Scientist: This site poses a mixed chemical problem: a binder has to cover a largely hydrophobic helical patch and also satisfy the acidic loop beside it. The target is an HPr family phosphocarrier protein from a Planctomycetota bacterium, and the binder is a nanobody, numbered sequentially along its chain rather than by an antibody scheme.

Target sequence: MEVERTVTVSNKYGLHARASTVLVKTATQYESDVRLGREGGDDFVDAKSILGIMSMGAECGANLCLKAEGADATDALDAISDLFKRKFDEE

Starting nanobody: EVQLLESGGGLVQPGGSLRLSCAASGRSLKNIVLGWFRQAPGKGREFVATIRWSNGRTYYGDSVKGRFTISRDNSKNTAYLQMNSLRAEDTAVYYCAAHRIKKYGEPVGADSEYWGQGTQVTVSS

Co-folded model of the target and the binder:
């Protein structure tokens, strides 16, 4: 079953190298496949790939779509959504 | 499948310059992000730079911004990392990597990311 969420980048510097590293570490804790794309876009990157995440260039204010598929998909998206809520612990 | 071959590593003095190449083959780079990582002895792998092949958009790690430039040559399927103002702390094995951007309906996980063998860069007086 696939689960999806919309999140907003609200940390000041967006998905820069540190925030992207934290996102990858969190996603990697889960067995589910996790995809990240821009809201309304048709492309996705693997949220477990630092290259993928960095290439999006998501700045503060960007709206992103998270999709996860697997046994722990809801848990994965809950954890990742929480990172965005906490602004990656950057403020 | 994408195959990556790095070249251009070597020994250089502090303040010097070096250009790394990453030749890619195996499939179209249209939906590929290419990037460079480095790993110094006793440290984890550090993100250096990335370029999205389709539009040439680039992003850099904080430690190299302003000194390194990533670029690509579409006709040669090759990405470059121009390294200027090199410092001792830039000494590392540099890895080329590629990530495949996917469309809705494609399987996640399969053949998503590829890595080269690495090339040594040593900055020493």
């Amino acid at each position: 079953m696939e689960v999806e969420r919309t999140v907003t980048v609200s940390n000041k510097y967006g998905l820069h190298a540190r925030a992207s590293t934290v996102l990858v570490k969190t996603a990697t804790q889960y067995e589910s496949d996790v995809r990240l794309g821009r809201e309304g876009g048709d492309d996705f990157v693997d949220a477990k790939s630092i290259l993928g995440i960095m290439s999006m260039g998501a700045e503060c204010g960007a709206n992103l779509c998270l999709k996860a598929e697997g046994a722990d998909a809801t848990d994965a998206l809950d954890a990742i959504s929480d990172l965005f809520k906490r602004k990656f612990d950057e403020e | 499948e994408v195959q990556l071959l790095e070249s251009g590593g070597g020994l250089v003095q502090p303040g010097g310059s070096l250009r790394l190449s990453c030749a890619a083959s195996g499939r179209s780079l249209k939906n590929i992000v290419l990037g460079w990582f480095r790993q110094a002895p006793g440290k984890g792998r550090e993100f250096v730079a990335t370029i999205r092949w389709s539009n040439g958009r680039t992003y850099y790690g904080d430690s190299v911004k302003g000194r390194f430039t990533i670029s690509r040559d579409n006709s040669k399927n090759t990405a470059y990392l121009q390294m200027n103002s090199l410092r001792a702390e830039d000494t590392a094995v540099y890895y080329c990597a590629a990530h495949r951007i996917k469309k809705y309906g494609e399987p996640v996980g399969a053949d998503s990311e590829y890595w080269g063998q690495g090339t040594q860069v040593t900055v020493s007086s």

Colleague: Every structure and outcome here is computed, and none has been tested experimentally. Each candidate is built on the best design so far and compared with it.

Scientist: Binder G35, in CDR1, just grazes target L51. Does the G35D candidate gain or lose affinity?

Colleague: It is predicted to lose a great deal, and no reliable binding pose emerges. Aspartate probably brings both bulk and a poorly solvated charge up against the leucine. Glycine stays.

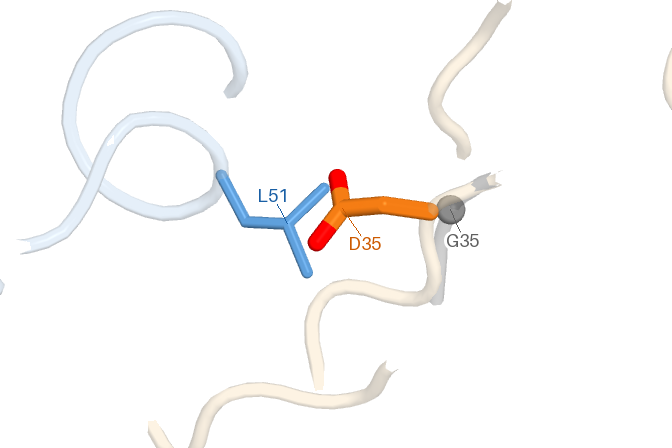
G35D laid onto the earlier design's pose near target L51, with the old side chain gray, the new one orange and target residues blue. These views use one predicted model apiece and draw its polar contacts as dashes; the text goes by what most predictions agree on, which may be fewer bonds.

Scientist: Phenylalanine would offer that same leucine a hydrophobic partner. Does G35F raise binding?

Colleague: No, it sharply lowers predicted binding, again leaving the pose uncertain. Since a charged and a nonpolar replacement both fare badly, the likely problem is lack of room, so we keep glycine.

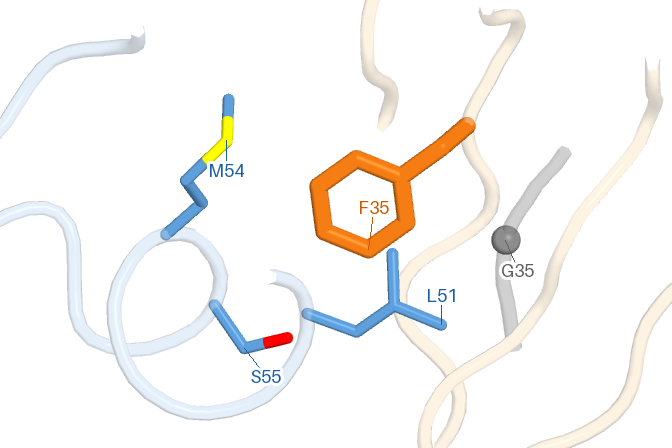
G35F with target L51, M54 and S55.

Scientist: Nearby in CDR1, binder V33 rests against target S55. In which direction does V33G push binding?

Colleague: Steeply downward in the prediction, with no dependable pose. Removing the side chain presumably leaves a gap over the helix and may loosen CDR1. Valine remains.

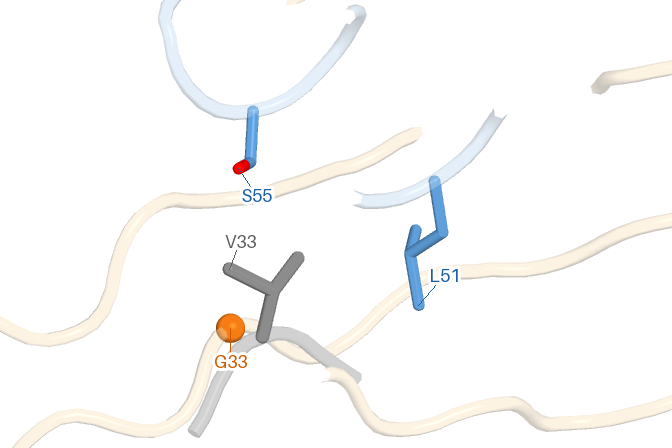
V33G with target L51 and S55.

Scientist: Binder H99, in CDR3, contacts target V45, D46, S49, L51 and G52, hydrogen bonding to S49 and the D46 backbone. What happens with H99Y?

Colleague: Modelled binding deteriorates badly. Tyrosine keeps the backbone bond and the packing on V45, L51 and G52, but loses the packing on D46 and S49 and the hydrogen bond to S49. Binder Y59 also slips off target S55. Histidine's compact, polar ring seems better fitted to this junction of loop and helix, and it stays.

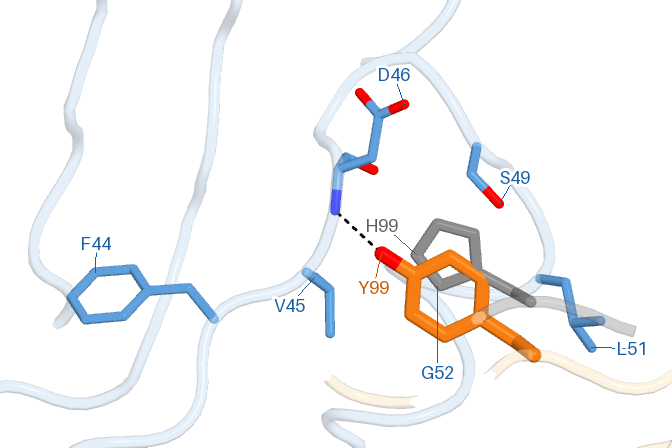
H99Y with target V45, D46, S49, L51 and G52.

Scientist: Binder I101, also in CDR3, lies against target D43 and V45. Would I101Y make a stronger or weaker binder?

Colleague: Much weaker, by prediction, and the complex has no trustworthy pose. A long aromatic side chain may not fit where the branched isoleucine meets the target loop. The mutation is dropped.

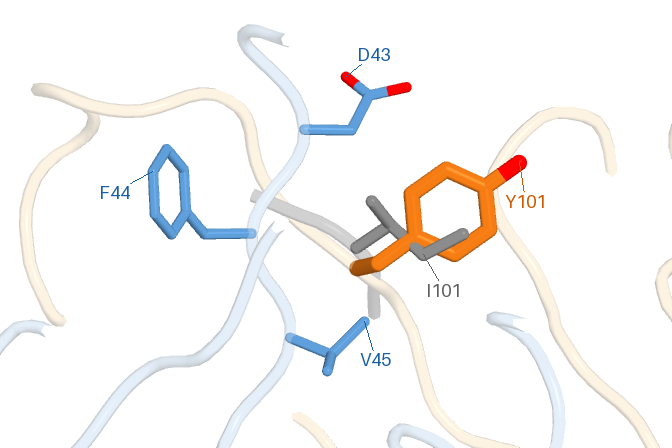
I101Y with target D43, F44 and V45.

Scientist: Binder A97, at the base of CDR3, only brushes target L51. Does binding get worse or better with A97R?

Colleague: Far worse, the prediction says. Arginine still only brushes L51, and binder F47 gains contact with that leucine, so the contacts don't explain the loss. A large, charged group may be hard to accommodate beside the hydrophobic patch. Alanine stays.

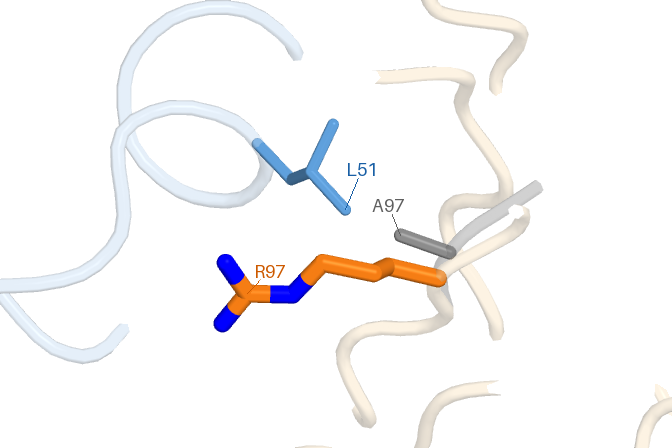
A97R with target L51.

Scientist: Further along CDR3, binder V108 sits against target D33 and R35. Does the V108H candidate gain or lose affinity?

Colleague: Neither; predicted affinity is about the same. Histidine holds on to D33 and lets go of R35, which suggests that this packing on R35 matters little. We continue with valine.

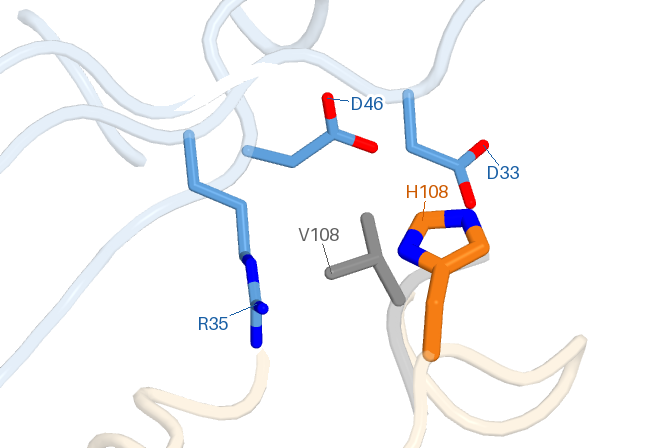
V108H with target D33, R35 and D46.

Scientist: Binder E113, late in CDR3, hydrogen bonds to target S49. Does E113L raise binding?

Colleague: No, computed binding falls drastically and the pose becomes unreliable. Leucine's side chain cannot accept a hydrogen bond, so a likely cause is the loss of a polar anchor at the start of the target helix. Glutamate is kept.

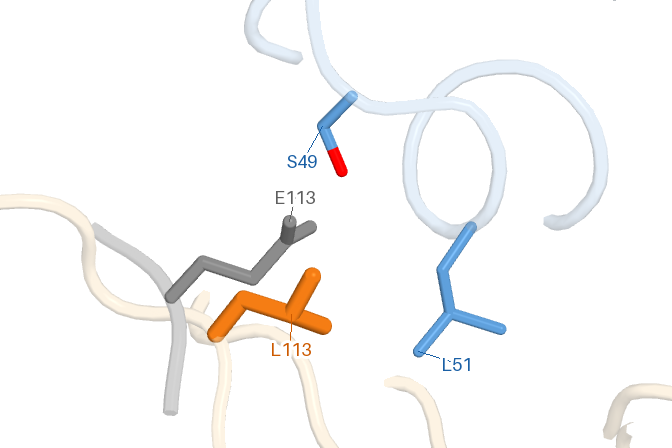
E113L with target S49 and L51.

Scientist: Binder G105, in CDR3, makes only glancing contact with target R35. Which way does G105Y push binding?

Colleague: Nowhere much; predicted binding stays put. Tyrosine finds no lasting partner on the target, although binder K103 gains packing on target D42. The ring probably points into solvent, and the mutation is not adopted.

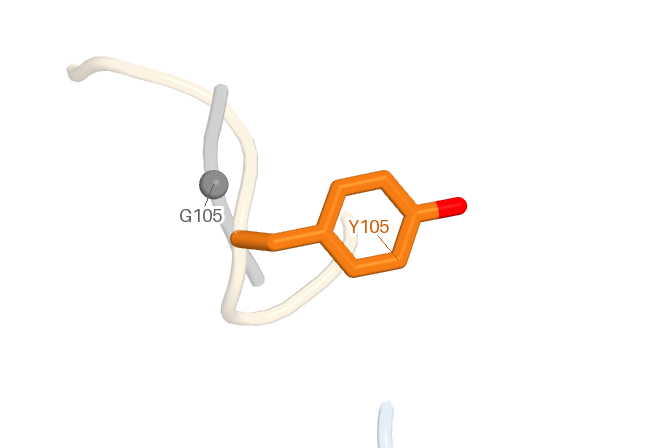
G105Y, with no target residue close enough to be drawn.

Scientist: Its neighbour, binder Y104, lightly touches target D42, F44 and K67. What happens to binding with Y104M?

Colleague: It is expected to stay roughly level. Methionine's backbone hydrogen bonds to the backbone of D42, but its side chain adds no firm contact. The aromatic ring appears dispensable, though with no gain the best design so far is unchanged.

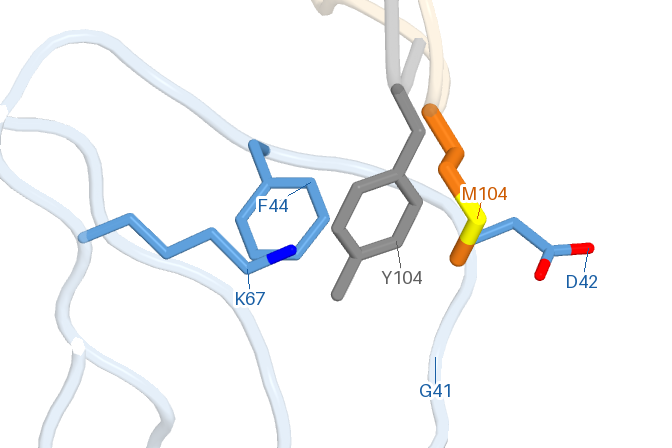
Y104M with target G41, D42, F44 and K67.

Scientist: Take that same loosely engaged tyrosine and make Y104R. Is the result stronger or weaker?

Colleague: Stronger, according to the prediction. Arginine forms a salt bridge with target E4, hydrogen bonds to the G41 backbone and lies against F44. Its own backbone bonds to K67 and the D42 backbone, while binder K103 gains packing on D42. Methionine makes the D42 backbone bond too, without benefit, so the gain probably comes from arginine's long, charged side chain, despite the like charge of K67 nearby. This becomes the best design so far.

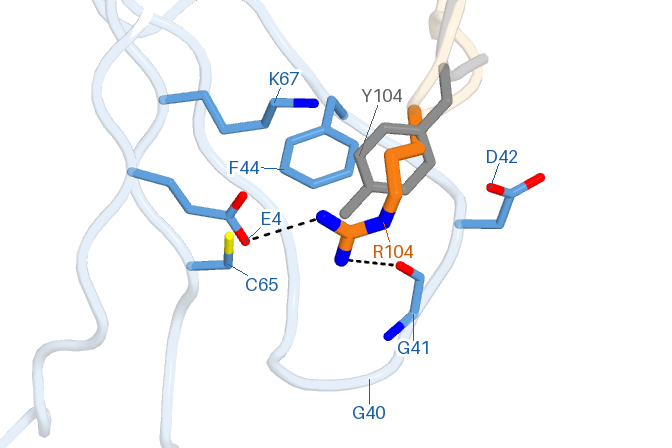
Y104R with target E4, G41, D42, F44 and K67.

Scientist: With R104 in place, return to binder V108, which leans on target D33 and R35. Does binding get worse or better with V108I?

Colleague: Most likely neither, going by the prediction. Isoleucine keeps those contacts and also reaches target D46, but extra hydrocarbon against charged residues apparently buys little. As with histidine, the position seems tolerant, and valine stays.

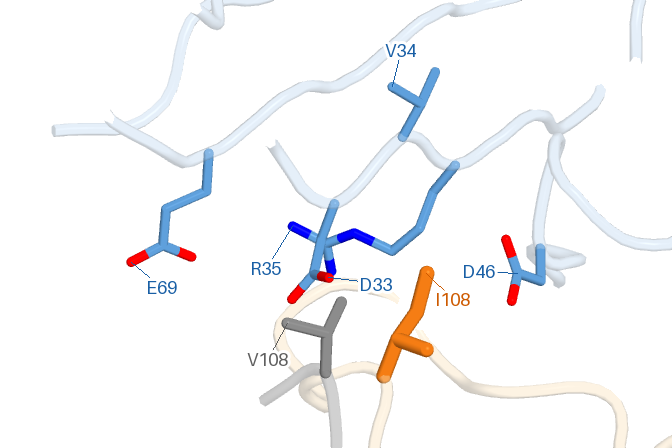
V108I with target D33, R35 and D46.

Scientist: In CDR2, binder Y59 covers target M54, S55 and G57. In CDR3, binder K102 forms a backbone-to-backbone hydrogen bond with target F44. Does Y59H+K102R gain or lose affinity?

Colleague: It gains predicted affinity. Histidine retains only the packing on G57, and arginine keeps the same backbone bond, so the contacts offer no clear reason. Neither mutation appears alone, so neither can take the credit. Both join Y104R in the best design so far.

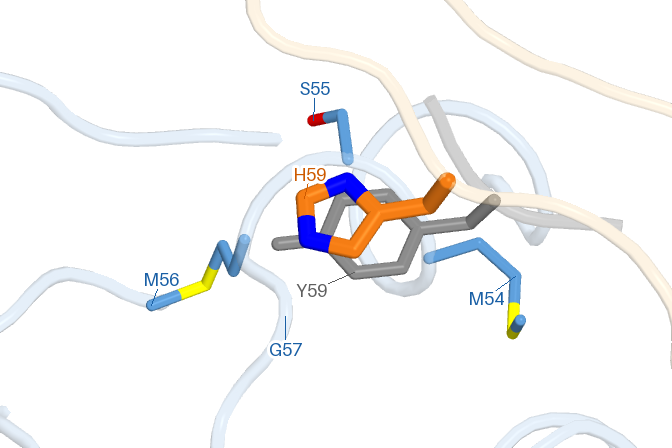
Y59H with target M54, S55, M56 and G57.

Scientist: Binder S112, in CDR3, skims target D46. Does S112D raise binding?

Colleague: No, modelled binding is essentially flat. Aspartate makes a salt bridge with target R35, but the cost of shedding water, or the nearby negative charge of D46, may cancel the benefit. Serine remains.

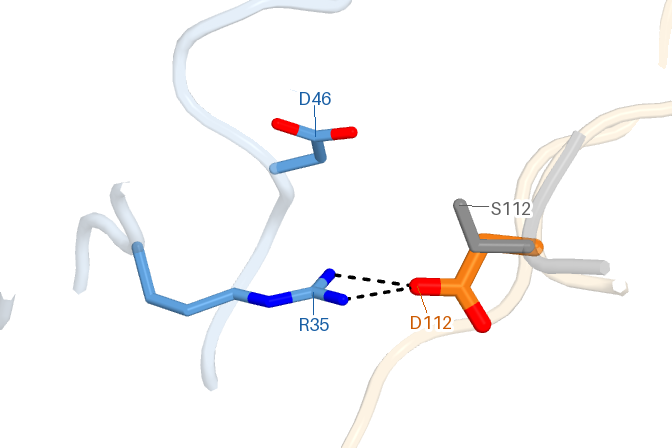
S112D with target R35 and D46.

Scientist: Binder V108 now rests on target D33 only, and binder E113 still hydrogen bonds to target S49. In which direction does V108I+E113R push binding?

Colleague: Downward, in the prediction. Isoleucine shifts to target R35 and D46. Arginine forms a salt bridge with D46, bonds to the target's K48 backbone and lies against S49. However, S49 loses its hydrogen bonds to both binder position 113 and binder H99. V108I alone is neutral on an earlier design, and E113L also removes the glutamate, so disrupted bonding around S49 is the likelier cause, though this pair doesn't isolate it. Neither mutation is kept.

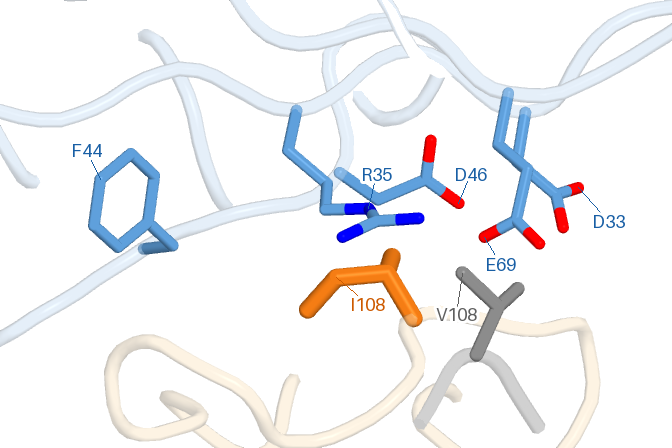
V108I with target D33, R35, F44 and D46.

Scientist: Binder I32, in CDR1, has no persistent contact with the target. What happens to binding with I32Y?

Colleague: It is predicted to improve. Tyrosine has no persistent target contact either, but binder H59 gains a hydrogen bond to the backbone of target S55. The effect is probably indirect, perhaps a change in how the binder's loops settle over the helix. I32Y is carried forward.

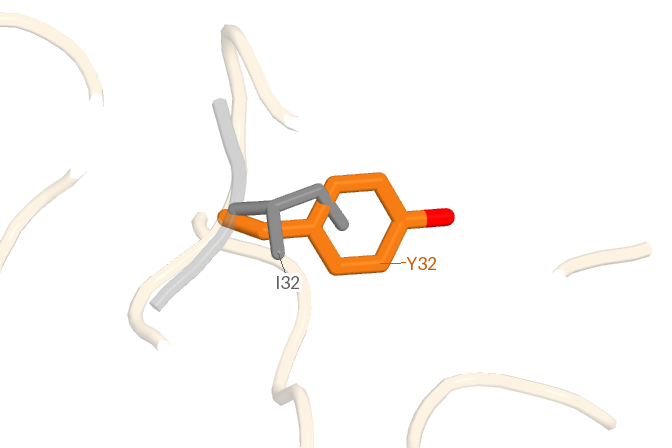
I32Y, with no target residue close enough to be drawn.

Scientist: Which design comes out best overall?

Colleague: The one carrying I32Y+Y59H+K102R+Y104R. It is predicted to bind far better than the starting nanobody, and its interface is modelled with confidence.

Final nanobody: EVQLLESGGGLVQPGGSLRLSCAASGRSLKNYVLGWFRQAPGKGREFVATIRWSNGRTHYGDSVKGRFTISRDNSKNTAYLQMNSLRAEDTAVYYCAAHRIRKRGEPVGADSEYWGQGTQVTVSS

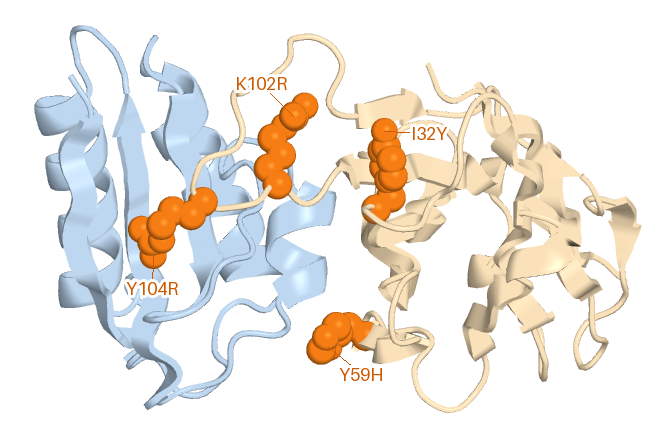
The whole final complex, with the target pale blue, the binder pale orange and side chains that differ from the start shown as orange spheres.

Scientist: So what does this target want from a binder?

Colleague: Over the helix, the predictions favor a close, mostly hydrophobic fit. Binder V33, F37, F47 and T50 cover target I50, L51, M54 and S55, with small residues at binder positions 35 and 97 apparently leaving room for L51. At target S49, they favor hydrogen bonds from binder H99 and E113.

Along the acidic loop, they favor positive charge and backbone pairing. Binder R52 and K103 form salt bridges with target D43, binder R102 pairs with the target's F44 backbone, and binder R104 reaches past the loop to target E4. Binder I101 supplies compact packing there. They also favor Y32, probably indirectly, and H59 with R102 as a pair. Binder positions 105, 108 and 112 look tolerant but unrewarding.

The predictions argue against adding bulk at binder positions 35, 97, 99 or 101, removing the side chain at 33, or giving up the hydrogen bonds to target S49, even in exchange for a new salt bridge.